Mutating a minibinder against a STAS domain protein

The target is a STAS domain-containing protein from Pseudomonadota, and the sequence used here may be just one domain of it.

Target sequence: MTQNEGNLRVIRQTNQNIVIMEGMLDHEFARSLVPLAEKLTPPIIFDASRVSLITAAGSRVLLAFYQHFGVKPVLLNASPNILDVLKLTGTINYITLANDQPSLLGSTAK

The site combines loop residues M24, D26, L53 and T55, the nearby helical residues H27, A56, A57 and R60, and a largely helical stretch from D84 to N93. The binder is a 94-residue minibinder that meets this surface with its strands and loops.

Starting binder sequence: SELIKRVRKAAEEEIKKYPEYLEVEDVFDNPEYNIIGVGLEVKPGAENLKELRKKVAEILYKKVRKIVEEEGKESKIVIMDQYAIYIFDFPPNN

Backbone model:
């Protein structure tokens, strides 16, 4: 039984884009997020409520989104362990943290 | 940077000794907190080898500290994986 690293779901809305992440945010999962920079426009909300583990390389994808758009992405519901990694890697300075879950959860877009 | 490249090379040489358990995933620099860091990935099956991972982190710290000192810098050194963070914040005092 293999662990499925990184599941994501994108909810596109008129005024924001929500990326729901699940599992371990590692290098491989972060690579799956990169194409979204070409598909989405700010504001972009990354929901980390289902992210259990994070690696240093995984955390730096959020910095890449900031560098691409010039606008800080929002990171929603990050656990204390995730926050520690973001602080140590310096990524925390390029994101906006929030702990409120968007009211849009549970909706299937289409 | 040349410092990050030296640190990565040294970390990869050490971690090659544990190919079934560990992999170097990232080497990073955080100037705001004066940190040089090595991010490791714990491979499936090694999650419970806490003593091994701690020992490896200590070995990496010593190797990275030597490189950082040779480059004339004083940095906190962080070794981390997805389960643990080891922070070594001693500049030598003696």
């Amino acid at each position: 039984m293999t662990q499925n690293e990184g599941n994501l779901r994108v909810i596109r809305q008129t005024n924001q884009n929500i990326v729901i992440m699940e599992g371990m945010l590692d290098h491989e999962f972060a690579r799956s997020l990169v194409p979204l920079a070409e598909k989405l426009t700010p504001p972009i909300i990354f929901d980390a409520s289902r992210v259990s583990l994070i690696t240093a390389a995984g955390s730096r994808v959020l910095l890449a989104f900031y560098q691409h758009f010039g606008v800080k992405p929002v990171l929603l519901n990050a656990s204390p362990n995730i926050l520690d990694v973001l602080k140590l890697t310096g990524t925390i300075n390029y994101i906006t943290l929030a702990n409120d879950q968007p009211s849009l959860l549970g909706s299937t877009a289409k | 940077s040349e410092l990050i490249k030296r640190v990565r090379k040294a970390a990869e040489e050490e971690i090659k000794k544990y190919p079934e358990y560990l992999e170097v995933e990232d080497v990073f620099d955080n100037p705001e907190y004066n940190i040089i860091g090595v991010g490791l990935e714990v491979k499936p099956g090694a999650e419970n080898l806490k003593e091994l991972r701690k020992k490896v982190a200590e070995i990496l710290y010593k190797k990275v500290r030597k490189i950082v000192e040779e480059e004339g810098k004083e940095s906190k050194i962080v070794i981390m994986d997805q389960y643990a963070i080891y922070i070594f914040d001693f500049p030598p005092n003696n």

Every structure and binding outcome here comes from computation, not experiment. Mutations are always in the binder, and each mutant is compared with the parent sequence, meaning the best design so far.

We begin with I35Y. In the binder's second strand, I35 only grazes target L88. Against the parent sequence, I35Y likely loses on binding by a wide margin. The mutant has no reliable docked structure, so we can only infer that the larger ring fits poorly.

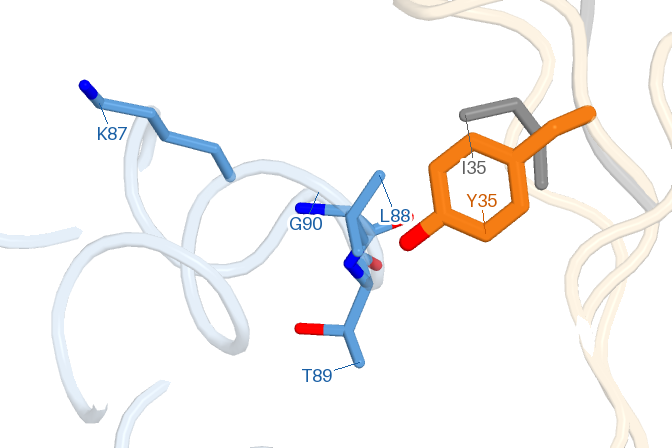
I35Y overlaid on the parent pose near target K87 to G90, with the old side chain gray, the new one orange and target residues blue. Here and below, any dashes link polar atoms that lie close in one sampled model; the text counts only contacts that most of the models share.

Next is F28L+E32K. F28, in the first strand, packs against target A56 and T89, while loop residue E32 hydrogen-bonds to target N93. Per the model, the pair probably lowers affinity. No convincing placement emerges, and either the smaller side chain or the charge reversal could be responsible.

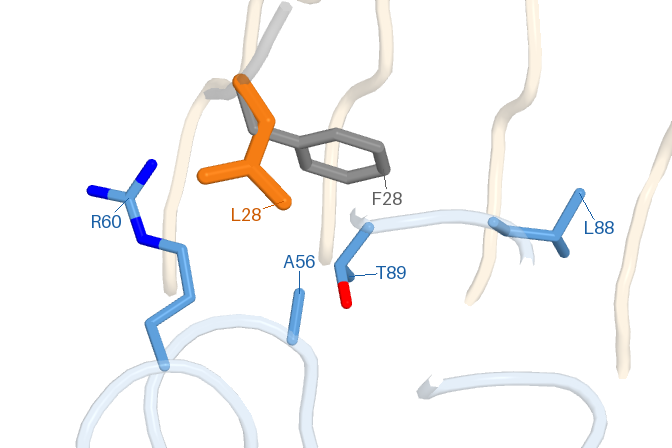
F28L overlaid on the parent pose beside target A56, R60, L88 and T89.

E32K+Q82E changes two loops. E32 has its bond to target N93, and Q82 rests on target M24, L53 and T55. The pair is predicted to weaken binding greatly, leaving the complex uncertain. A charge at 82 may be costly beside methionine and leucine, but its effect cannot be separated from E32K.

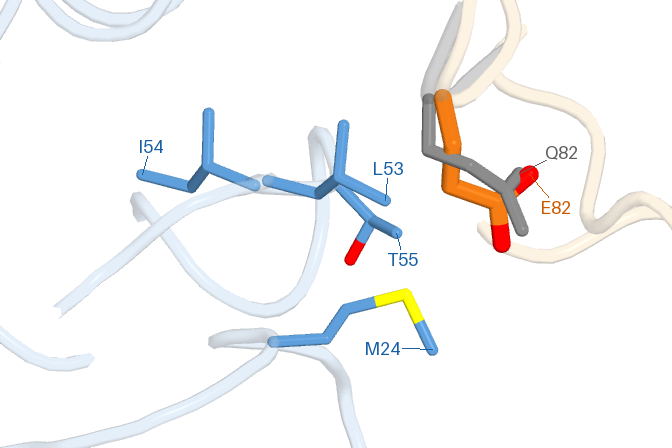
Q82E overlaid on the parent pose beside target M24, L53, I54 and T55.

Y33E replaces a loop tyrosine that just brushes target K87. Against the parent sequence, it likely wins on binding, and it is carried forward. E33 makes equally little contact, so the contacts do not explain the gain, although longer-range attraction to the lysine is plausible.

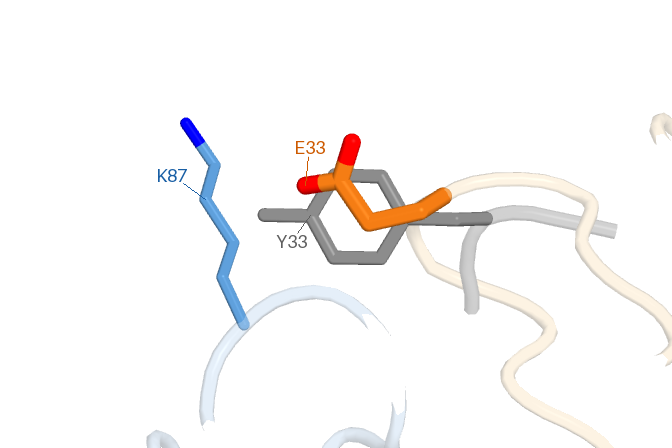
Y33E beside target K87.

N30D+G39P alters two strands. N30 hydrogen-bonds to the backbone of target K87 and L88 and lies against L88 and T89, whereas G39 hardly reaches target A56. The model suggests much lower affinity and offers no dependable pose. Aspartate lacks asparagine's side-chain hydrogen-bond donor, and proline often disrupts strands, so both are suspects.

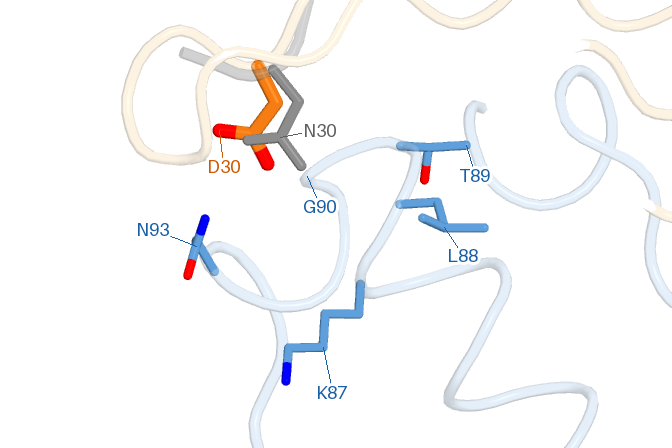
N30D overlaid on the parent pose near target K87 to G90 and N93.

I35Y now returns in the parent carrying E33, where I35 packs against target L88. It is expected to weaken binding severely, again without a trustworthy complex. The same result in two backgrounds suggests that a compact hydrophobic side chain suits this position better than tyrosine.

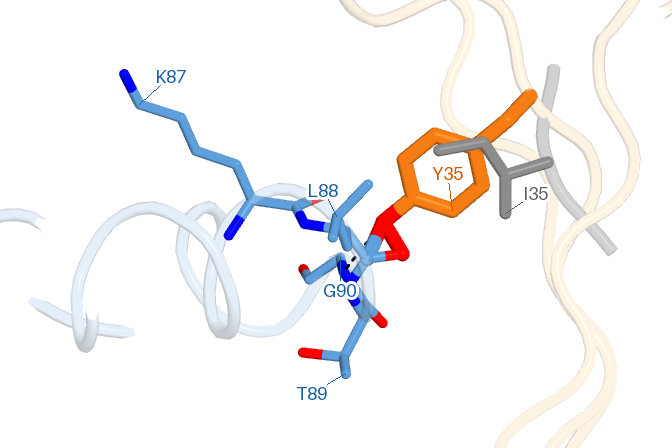
I35Y in the E33 background, beside target K87, L88, T89 and G90.

N30H changes only the asparagine that bonds to the backbone of target K87 and L88. Against the parent sequence, it likely loses heavily on binding, and its docking is uncertain. Histidine can donate hydrogen bonds, but its ring probably cannot reproduce the geometry of the small amide.

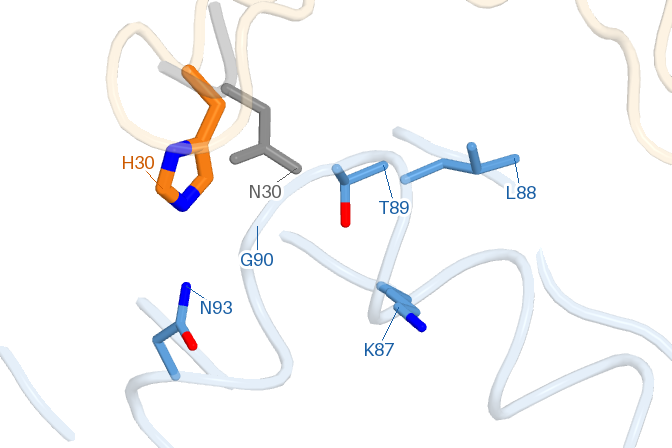
N30H overlaid on the parent pose near target K87 to G90 and N93.

E25D shortens a loop residue that, in the current parent, lies against target H27 and A57. Per the model, it probably boosts affinity, so it joins the parent sequence. D25 hydrogen-bonds to target T55 and the backbone of A56 and A57, and binder E41 gains packing on target T55. The shorter acid may hold these bonds more readily, though E25 also makes them in the starting design.

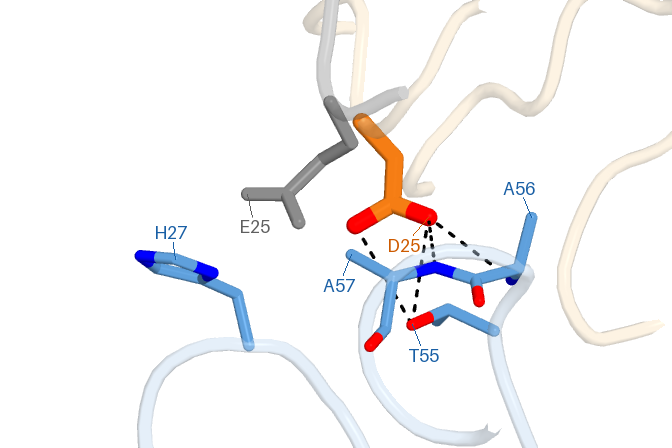
E25D beside target H27, T55, A56 and A57.

F28L, this time alone, replaces the ring lying on target A56 and T89. It is predicted to weaken binding sharply. L28 contacts target S59, R60 and T89, and the binder shifts. Among other rearrangements, binder N30 trades its bonds to the backbone of target K87 and L88 for one to T89. The ring seems to help seat the whole strand.

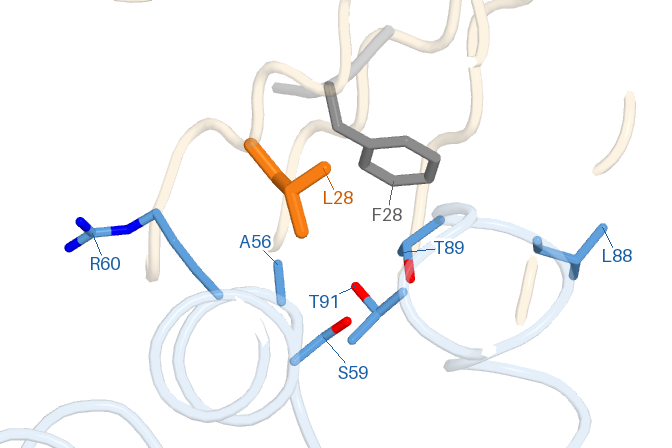
F28L among target A56, S59, R60, L88, T89 and T91.

D26I+F28G changes that ring along with binder D26, which packs on target A56, A57 and R60 and forms a salt bridge with R60. Against the parent sequence, the pair likely loses a great deal of binding. No credible pose results, plausibly because both the charge pairing and the aromatic packing are removed.

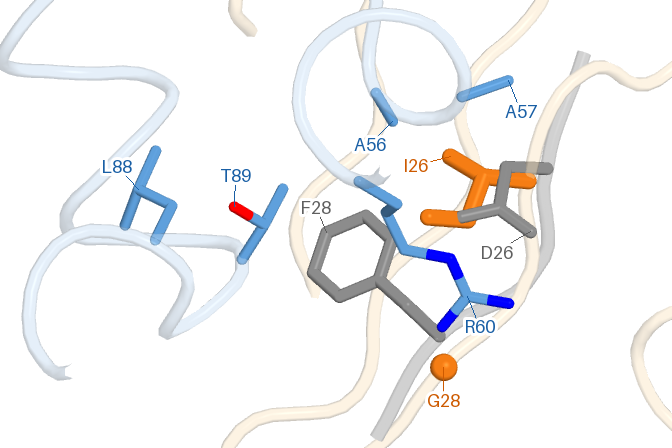
D26I+F28G overlaid on the parent pose near target A56, A57, R60, L88 and T89.

In M80L+Q82P, the third-strand M80 contacts target V85 and L88, and Q82 rests on target M24, L53 and T55. The model indicates that the pair probably raises affinity, and both mutations are kept. L80 only skims target A56 and L88, P82 retains glutamine's three partners, and binder E41 gains a hydrogen bond to the backbone of target H27. Proline may stiffen the loop while offering a nonpolar surface, but neither mutation is tested alone.

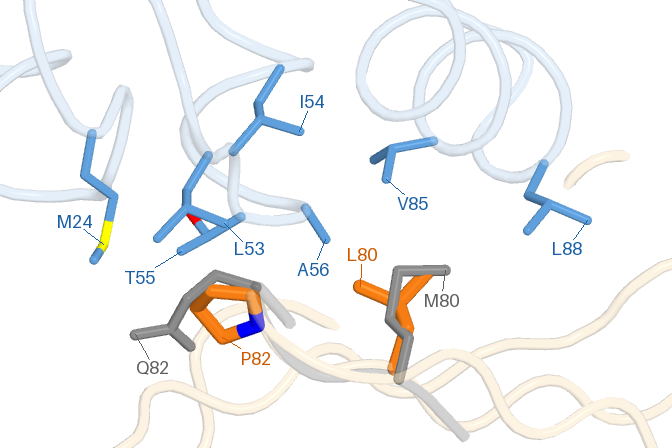
M80L+Q82P near target M24, L53, T55, A56, V85 and L88.

D26S+Y83E replaces the binder's salt-bridge partner for target R60 and a loop tyrosine lying on target L53. The pair is expected to weaken binding greatly. Both new residues make only marginal contact, and binder P82 comes away from target M24 and T55. Lost charge pairing and lost hydrophobic cover could each contribute.

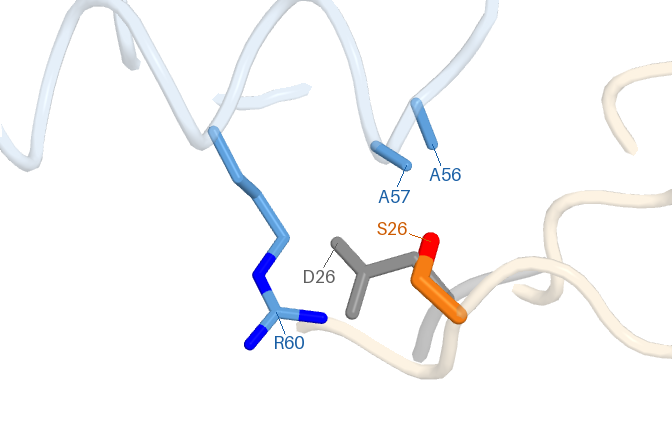
D26S beside target A56, A57 and R60.

V68S falls in the binder's second helix, where valine has no sustained contact with the target. Against the parent sequence, it likely ties on binding, and the parent is retained. Serine makes no sustained contact either, which presumably explains the similar result.

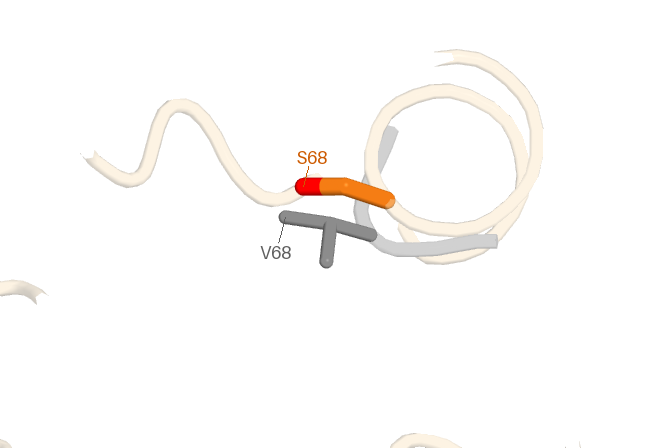
V68S, with no target residue close enough to be drawn.

In N30Y+E41K, N30 bonds to the backbone of target K87 and L88. Loop residue E41 bonds to the backbone of target H27 and packs on T55, but sits near the like charge of target D26. Per the model, the pair probably lowers affinity substantially. Y30 contacts target T89 and G90 and hydrogen-bonds to N93, while K41 scarcely meets target D26. Relieving the repulsion apparently cannot offset the lost backbone bonds, though the mutations are not separated.

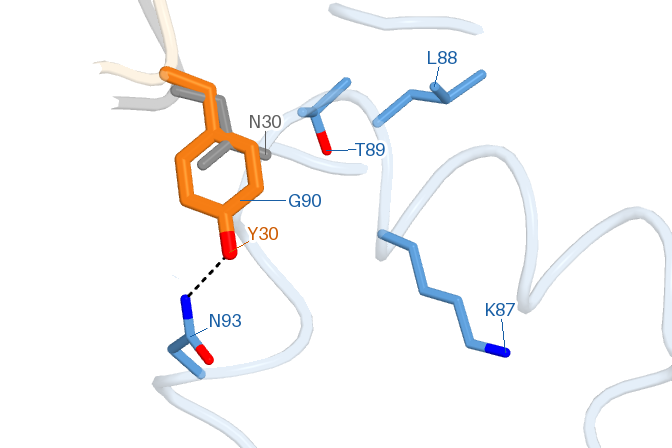
N30Y near target K87, L88, T89, G90 and N93.

L80Q+P82G replaces a leucine lightly touching target A56 and L88 and the proline packed on target M24, L53 and T55. It is predicted to weaken binding markedly. Q80 gains a bond to the backbone of target I54 and contact with V85, but G82 only grazes target L53 and I54, and binder D26 loses its packing on target A57. A floppier loop with less nonpolar surface may outweigh the new bond.

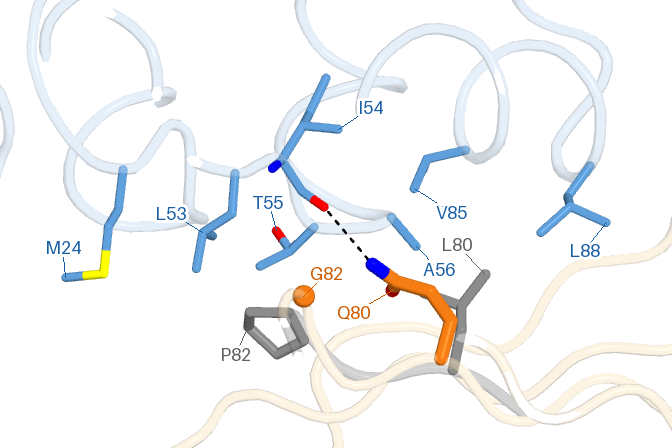
L80Q+P82G near target M24, L53, I54, T55, V85 and L88.

D25S+F28N changes the aspartate bonded to target T55, A56 and A57 and the ring on target A56 and T89. Against the parent sequence, it likely loses badly on binding, with no well-defined complex. Given the result for F28L alone, losing the ring may be enough, so we learn little about serine at 25.

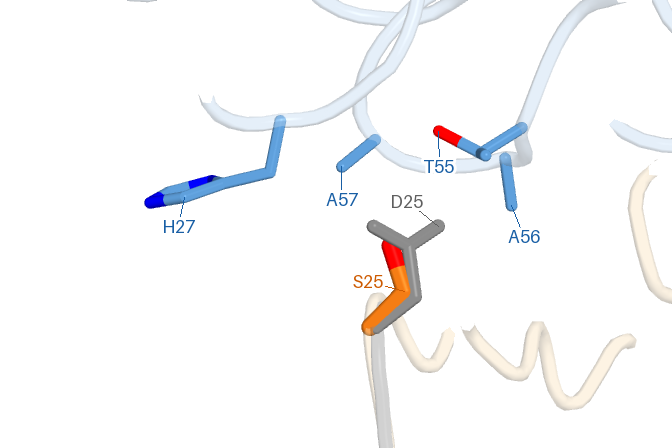
D25S overlaid on the parent pose beside target H27, T55, A56 and A57.

D26N swaps the binder's acid facing target R60 for an amide of similar size. The model points to far lower affinity and cannot place the binder with confidence. Because the shape hardly changes, this is good evidence that the negative charge matters here.

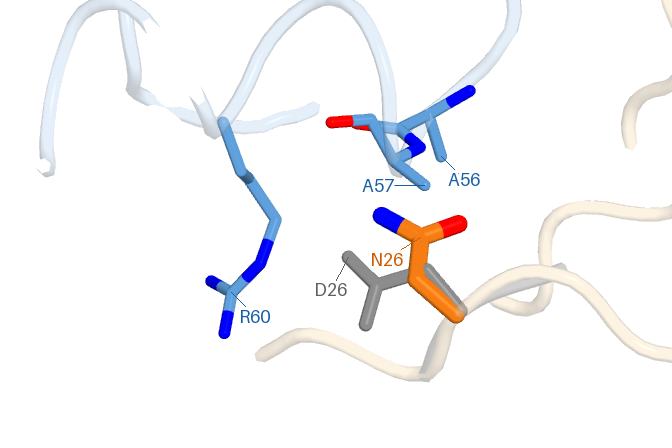
D26N overlaid on the parent pose beside target A56, A57 and R60.

D25Y+E32R replaces the aspartate bonded to target T55, A56 and A57 and a glutamate that now barely reaches target N93. The pair is predicted to improve binding and is carried forward. Y25 gives up those bonds and packs on target H27, while R32 both packs on and hydrogen-bonds to target N93. Binder E41 adds packing on target D26 and H27 and a bond to T55. Together these contacts seem to more than replace the aspartate's, but the credit cannot be divided.

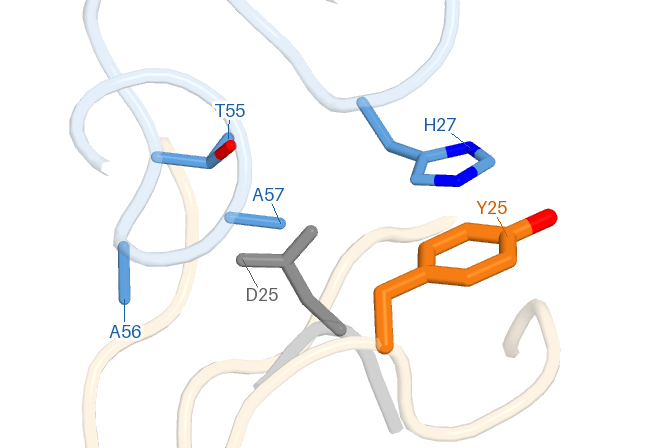
D25Y beside target H27, T55, A56 and A57.

That mutant is the best design overall. Relative to the start it carries E25Y+E32R+Y33E+M80L+Q82P, and it is predicted to bind far better, with a confidently modelled interface.

Final binder sequence: SELIKRVRKAAEEEIKKYPEYLEVYDVFDNPRENIIGVGLEVKPGAENLKELRKKVAEILYKKVRKIVEEEGKESKIVILDPYAIYIFDFPPNN

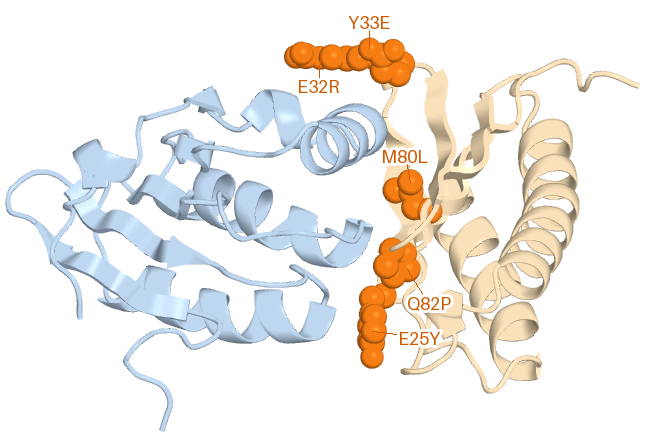
The final complex, with the target pale blue, the binder pale orange and side chains that differ from the start shown as orange spheres.

For this target, the predictions favor three anchors on the binder's first strand: an acid at 26 to pair with target R60, phenylalanine at 28 over target A56 and T89, and asparagine at 30 to bond to the backbone of target K87 and L88. Binder V27 adds a backbone hydrogen bond to target R60. Binder I35, V78 and I85 supply compact hydrophobic cover for target L88, although only I35 is tested, and binder P82 and Y83 cover the patch formed by target M24, L53 and T55.

The loops allow more choice. The predictions favor glutamate at binder position 33 and, as pairs, Y25 with R32 and L80 with P82. Binder E41 makes several contacts despite the neighboring target acid. They argue against neutralizing binder position 26, shrinking 28, or putting histidine at 30 or tyrosine at 35. Acids at binder positions 82 and 83, and glycine at 82, also look best avoided, though that evidence comes only from double mutants.